# Side-chain swaps in a minibinder against HndA

The target was HndA, a subunit of the NADP-reducing hydrogenase of Solidesulfovibrio fructosivorans.

Target sequence: MQNSTCQAVGECRVPEHAVLPQPLYREVVQFIESLPQKEGHLVTVLHKAQSVFGYLPIEVQQFVADHMEVPLAQVYGVVSFYTFFTMVPKGKYPISVCMGTACFVKGADKVVHAFKEQLKIDIGDVTPDGRFSIDTLRCVGGCALAPIVMVGEKVYGNVTPGQVKKILAEY

Starting binder: GEEELRRISYLYELREALRILEKVRADKRRDPSMRFSKYERIAFREFLYFIRYLAEEAGEGEDLVRRGEEAVRELA

The predicted pose of the binder on its target:
Amino acid sequence: MQNSTCQAVGECRVPEHAVLPQPLYREVVQFIESLPQKEGHLVTVLHKAQSVFGYLPIEVQQFVADHMEVPLAQVYGVVSFYTFFTMVPKGKYPISVCMGTACFVKGADKVVHAFKEQLKIDIGDVTPDGRFSIDTLRCVGGCALAPIVMVGEKVYGNVTPGQVKKILAEY
Amino acid sequence: GEEELRRISYLYELREALRILEKVRADKRRDPSMRFSKYERIAFREFLYFIRYLAEEAGEGEDLVRRGEEAVRELA
Repeated sequence: MQNSTCQAVGECRVPEHAVLPQPLYREVVQFIESLPQKEGHLVTVLHKAQSVFGYLPIEVQQFVADHMEVPLAQVYGVVSFYTFFTMVPKGKYPISVCMGTACFVKGADKVVHAFKEQLKIDIGDVTPDGRFSIDTLRCVGGCALAPIVMVGEKVYGNVTPGQVKKILAEY
Repeated sequence: GEEELRRISYLYELREALRILEKVRADKRRDPSMRFSKYERIAFREFLYFIRYLAEEAGEGEDLVRRGEEAVRELA
């Protein structure tokens, strides 16, 4: 039989077998309940859910589908179509390394390697403690500051592999 | 202040959502044989709703909403 679903008569708020934190699900429910209507707000709710969870795994998509009273296939279609949405978890402090041509020539690949070595994760992974994830970006501009690395909201320029440990220690 | 930053944020998100719809329209123009599934058509409508929502929250952006409406109409 399927995983336990939140299918009490109009009362299911949070999946019984949720792996993700219950307070995050309650935050999304509160947002949905604040809307004047569900019709026409699917993307709005998914945008909120991603801001709360950091990503949209299938269990969160199912949760949204249930509360918005739409088929999961519809939700999955929207999530897959809109490249803003991601099904891949991110860390509390996402690390993004610019891999544009100028950054690559100046050693951005070696900077990525240093982050992987230090954090013991690959691109697209999250550290076991949930603090960091590593991704690469298309050219962000500002080639004079290459290599450019973003950690959370902070931007670092002229990053070398030797600086990686110091950067991570700030978090 | 805080209301102005919120308005700016809504308009930024609106432009990003619109860019996606217009990108799909451009792809369709380059390949008119392109067809969309039922769920892709639903997604276009849902993005238009999102654009309208953002414009209402920002208190402006009617021109951007019209561009979104035109894009979705062409994709229909």

All structures, and every gain, loss or lack of effect, were computed rather than measured.

## 1. p.Phe47Ile, p.Tyr49Asn and p.Phe50His

The first mutant replaced three aromatic residues in the binder's second helix. Their original contacts were unknown, because the starting design could not be placed reliably on the target. The mutant came out behind in the prediction, so the start remained the running best. Its placement was also uncertain, and no single swap could be blamed.

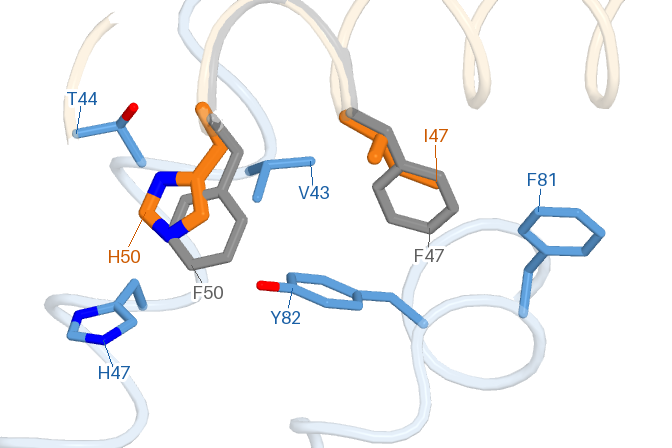
The p.Phe50His and p.Phe47Ile swaps near target Val43, Thr44, His47, Phe81 and Tyr82, with the old binder overlaid on the new pose (old side chains gray, new orange, target blue). Here and below, any dashes link polar atoms that lie close in one sampled model; the text goes by what most predictions agree on, which may be fewer bonds.

## 2. p.Ile20Phe, p.Phe44Ile and p.Phe50His

One swap in helix 1 accompanied two in helix 2, again at positions without reliable starting contacts. This mutant was a far better predicted binder and became the running best. Binder Phe20 lay against target Phe81, Tyr82 and Thr83, and binder Ile44 also met Phe81. Binder His50 touched target Val43, Thr44 and His47, hydrogen-bonding to Thr44. Covering an aromatic patch while satisfying a polar group plausibly helped, although the three contributions could not be separated.

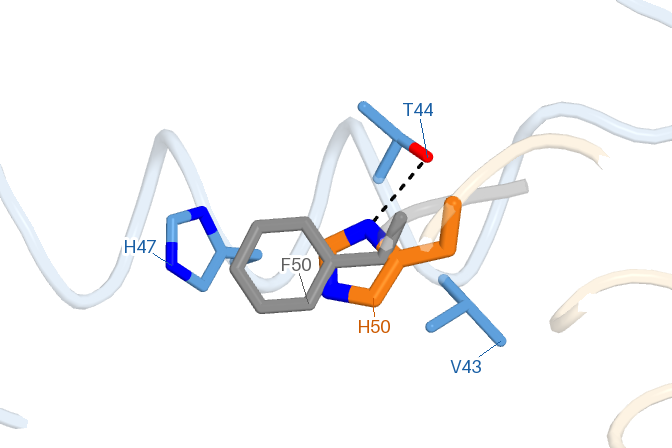
The p.Phe50His swap beside target Val43, Thr44 and His47, with the old binder overlaid on the new pose.

## 3. p.Glu13His

Binder Glu13, in helix 1, hydrogen-bonded to target His47 and rested against it and Phe84. Histidine was predicted to be neutral and was not kept. It retained both neighbours without the hydrogen bond, suggesting that this bond was dispensable or offset by shifts elsewhere.

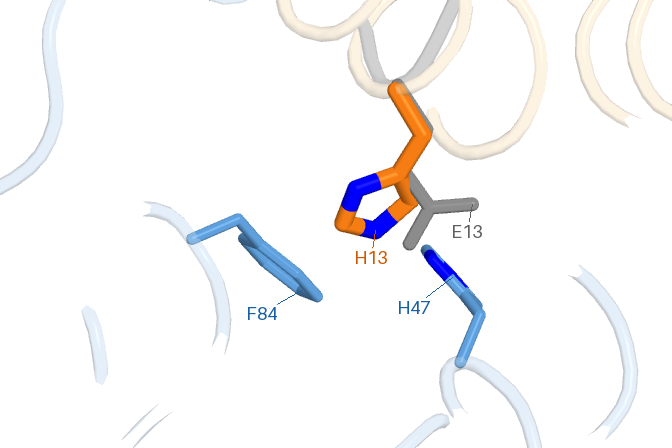
The p.Glu13His swap beside target His47 and Phe84.

## 4. p.Tyr49Asn

Binder Tyr49, in helix 2, leaned on target His41 and Thr44. The swap was predicted to be strongly deleterious and was discarded. Asparagine hydrogen-bonded to the backbone of target Gly40 but gave up the ring's contacts. A small amide probably could not replace that broad surface, which may also have hurt the first mutant.

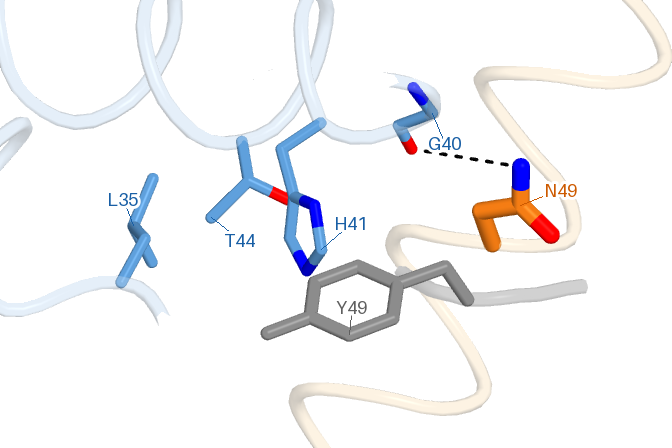
The p.Tyr49Asn swap among target Leu35, Gly40, His41 and Thr44.

## 5. p.Phe47Ile

In helix 2, binder Phe47 touched target Tyr82. The mutant came out ahead in the prediction and became the running best. Isoleucine touched the same tyrosine, while contacts elsewhere with target Val43 and Phe31 were lost. The contacts therefore did not explain the gain, though a compact aliphatic side chain may have fitted more easily than a ring.

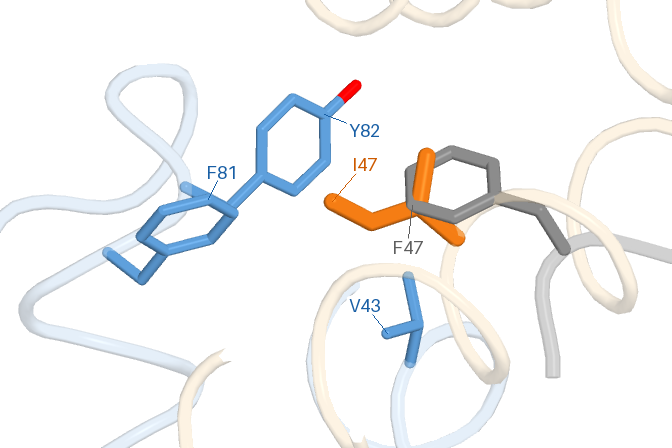
The p.Phe47Ile swap near target Val43, Phe81 and Tyr82.

## 6. p.Tyr39Ile

Binder Tyr39, early in helix 2, lay against Ala73 and Gln74 of a target helix. Isoleucine came out level in the prediction, leaving the running best unchanged. It met target Gly77 instead, apparently trading one modest contact surface for another.

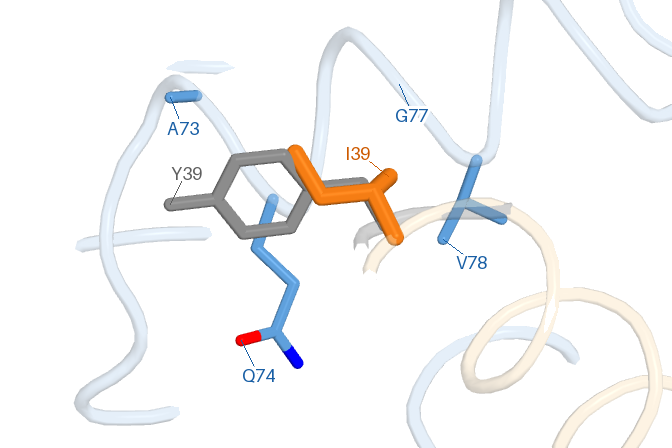
The p.Tyr39Ile swap beside target Ala73, Gln74, Gly77 and Val78.

## 7. p.Tyr39Leu

The same binder tyrosine, next to target Ala73 and Gln74, was changed to leucine. This swap was predicted to be neutral and was not carried forward. Leucine touched only Gln74, suggesting that neither the ring nor its hydroxyl was essential.

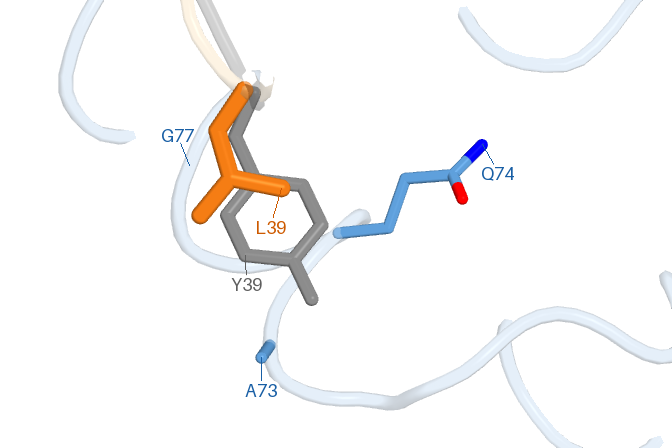
The p.Tyr39Leu swap beside target Ala73, Gln74 and Gly77.

## 8. p.Glu13His

This swap recurred in a binder now carrying Ile47, where Glu13 touched and hydrogen-bonded to target His47. The mutant came out slightly ahead in the prediction and became the running best. Binder His13 contacted target His47 and Phe84, while binder His50 gained a hydrogen bond to that same target histidine. These additions may have helped, but the earlier neutral result suggested a marginal effect that depended on context.

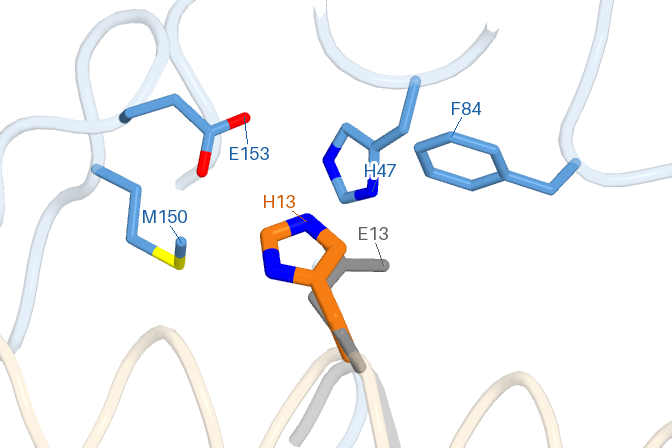
The p.Glu13His swap among target His47, Phe84, Met150 and Glu153.

## 9. p.Ile47Tyr

Binder Ile47, in helix 2, now sat against target Phe81 and Tyr82. The tyrosine mutant was a far poorer predicted binder and was dropped. The new side chain touched target Val43 and Tyr82 and hydrogen-bonded to the latter's backbone. However, binder Phe20 lost contact with target Thr83, and binder Val24 with target Phe81. The bulky ring probably disturbed neighbouring packing, consistent with isoleucine also outperforming phenylalanine here.

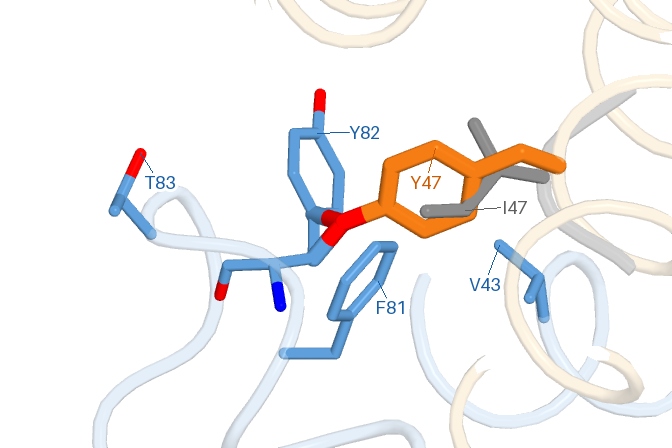
The p.Ile47Tyr swap near target Val43, Phe81, Tyr82 and Thr83.

## 10. p.Ser9Asn

Binder Ser9, in helix 1, only grazed target Met150, Glu153 and Val155. Asparagine was predicted to be neutral, so serine stayed. The larger residue made fuller contact with Met150 and Val155, but helix 1 lost contacts with target Arg138 and Val140, perhaps cancelling any benefit.

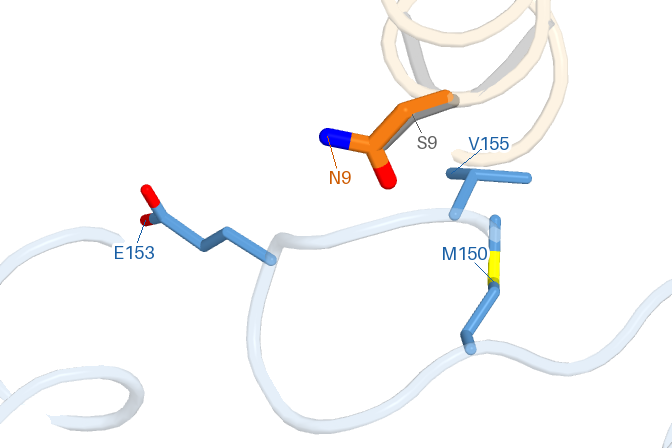
The p.Ser9Asn swap facing target Met150, Glu153 and Val155.

## 11. p.Tyr39Thr

Threonine replaced binder Tyr39 where helix 2 met target Ala73 and Gln74. The mutant was a comparable predicted binder and was not retained. Threonine merely brushed those residues and Gly77, strengthening the inference that this position contributed little.

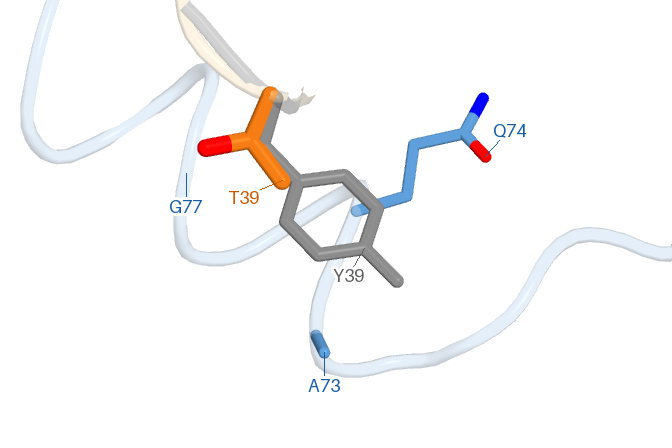
The p.Tyr39Thr swap beside target Ala73, Gln74 and Gly77.

## 12. p.Ala43Leu

Binder Ala43, in helix 2, contacted target Val78 and Phe81. The mutant came out far behind in the prediction, and alanine was kept. Leucine held both contacts and added target Tyr82, yet binder Val24 and Ile44 parted from target Phe81, and binder Phe20 from target Thr83. The site seemingly had room for little more than a methyl group, so leucine may have wedged the surfaces apart.

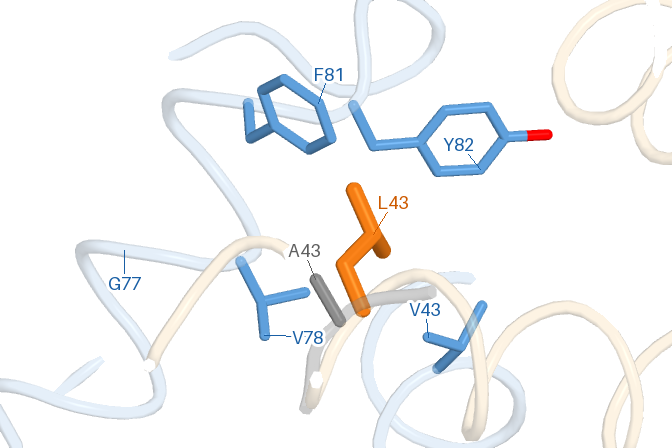
The p.Ala43Leu swap among target Val43, Gly77, Val78, Phe81 and Tyr82.

## 13. p.Ser9Lys

Lysine replaced binder Ser9, the helix 1 residue in faint contact with target Met150, Glu153 and Val155. The mutant came out even in the prediction and was set aside. Lysine lay along Met150 and Val155 and formed a salt bridge with Glu153. The cost of ordering and partly desolvating a flexible, charged side chain may have balanced that attraction.

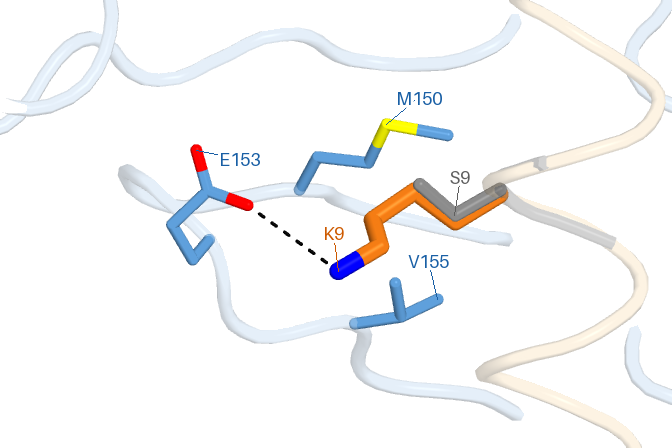
The p.Ser9Lys swap facing target Met150, Glu153 and Val155.

## 14. p.Leu5Met

Binder Leu5, early in helix 1, rested on target Leu145 and Val155. Methionine was predicted to be neutral, and the running best stood. It kept both partners, suggesting that either hydrophobic side chain sufficed. Elsewhere, helix 1 gained hydrogen bonds to target Glu153 but lost contacts with Val140.

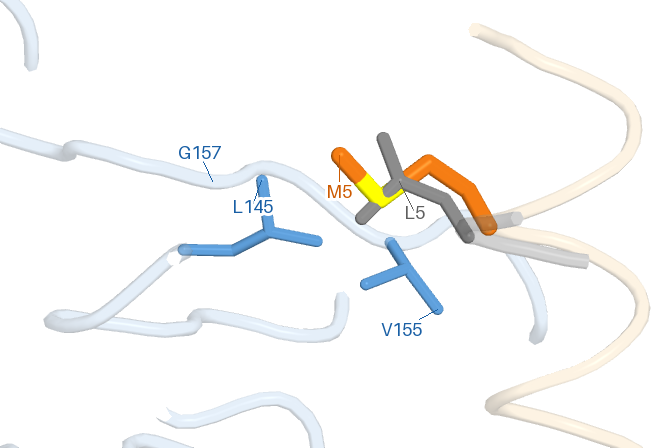
The p.Leu5Met swap near target Leu145, Val155 and Gly157.

## The best design and what the predictions favored

Mutant 8 was the best overall and a far better predicted binder than the start, with a confidently modelled interface. It carried p.Glu13His, p.Ile20Phe, p.Phe44Ile, p.Phe47Ile and p.Phe50His.

Final binder: GEEELRRISYLYHLREALRFLEKVRADKRRDPSMRFSKYERIAIREILYHIRYLAEEAGEGEDLVRRGEEAVRELA

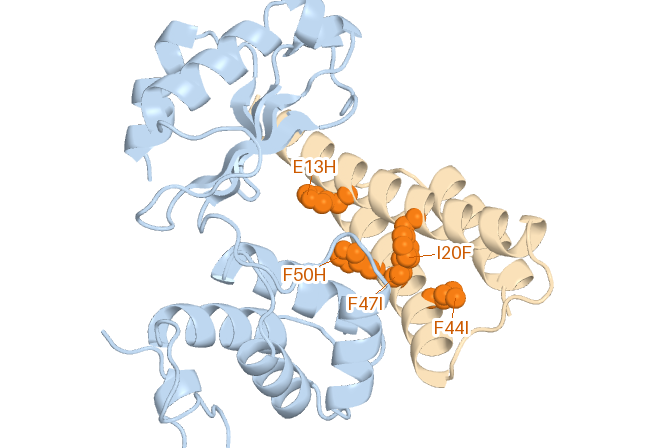
The whole final complex, with the target pale blue, the binder pale orange and side chains that differ from the start as orange spheres.

The predictions favored a close hydrophobic fit around target Phe81 and Tyr82, with a small alanine at binder position 43 and an aliphatic isoleucine at 47. Binder Phe20 and Ile44 joined this cluster, while binder His50 offered hydrogen bonds to target Thr44 and His47, although those three binder residues were supported only as a group. Tyrosine was much preferred to asparagine at binder position 49, and histidine at 13 gave at most a slight advantage. Binder positions 5, 9 and 39 tolerated every replacement tried.

The changes to avoid were extra bulk at binder position 43, an aromatic ring at 47 and a small amide at 49. An added hydrogen bond or salt bridge did not by itself ensure better predicted binding, and preserving the surrounding packing appeared to matter more.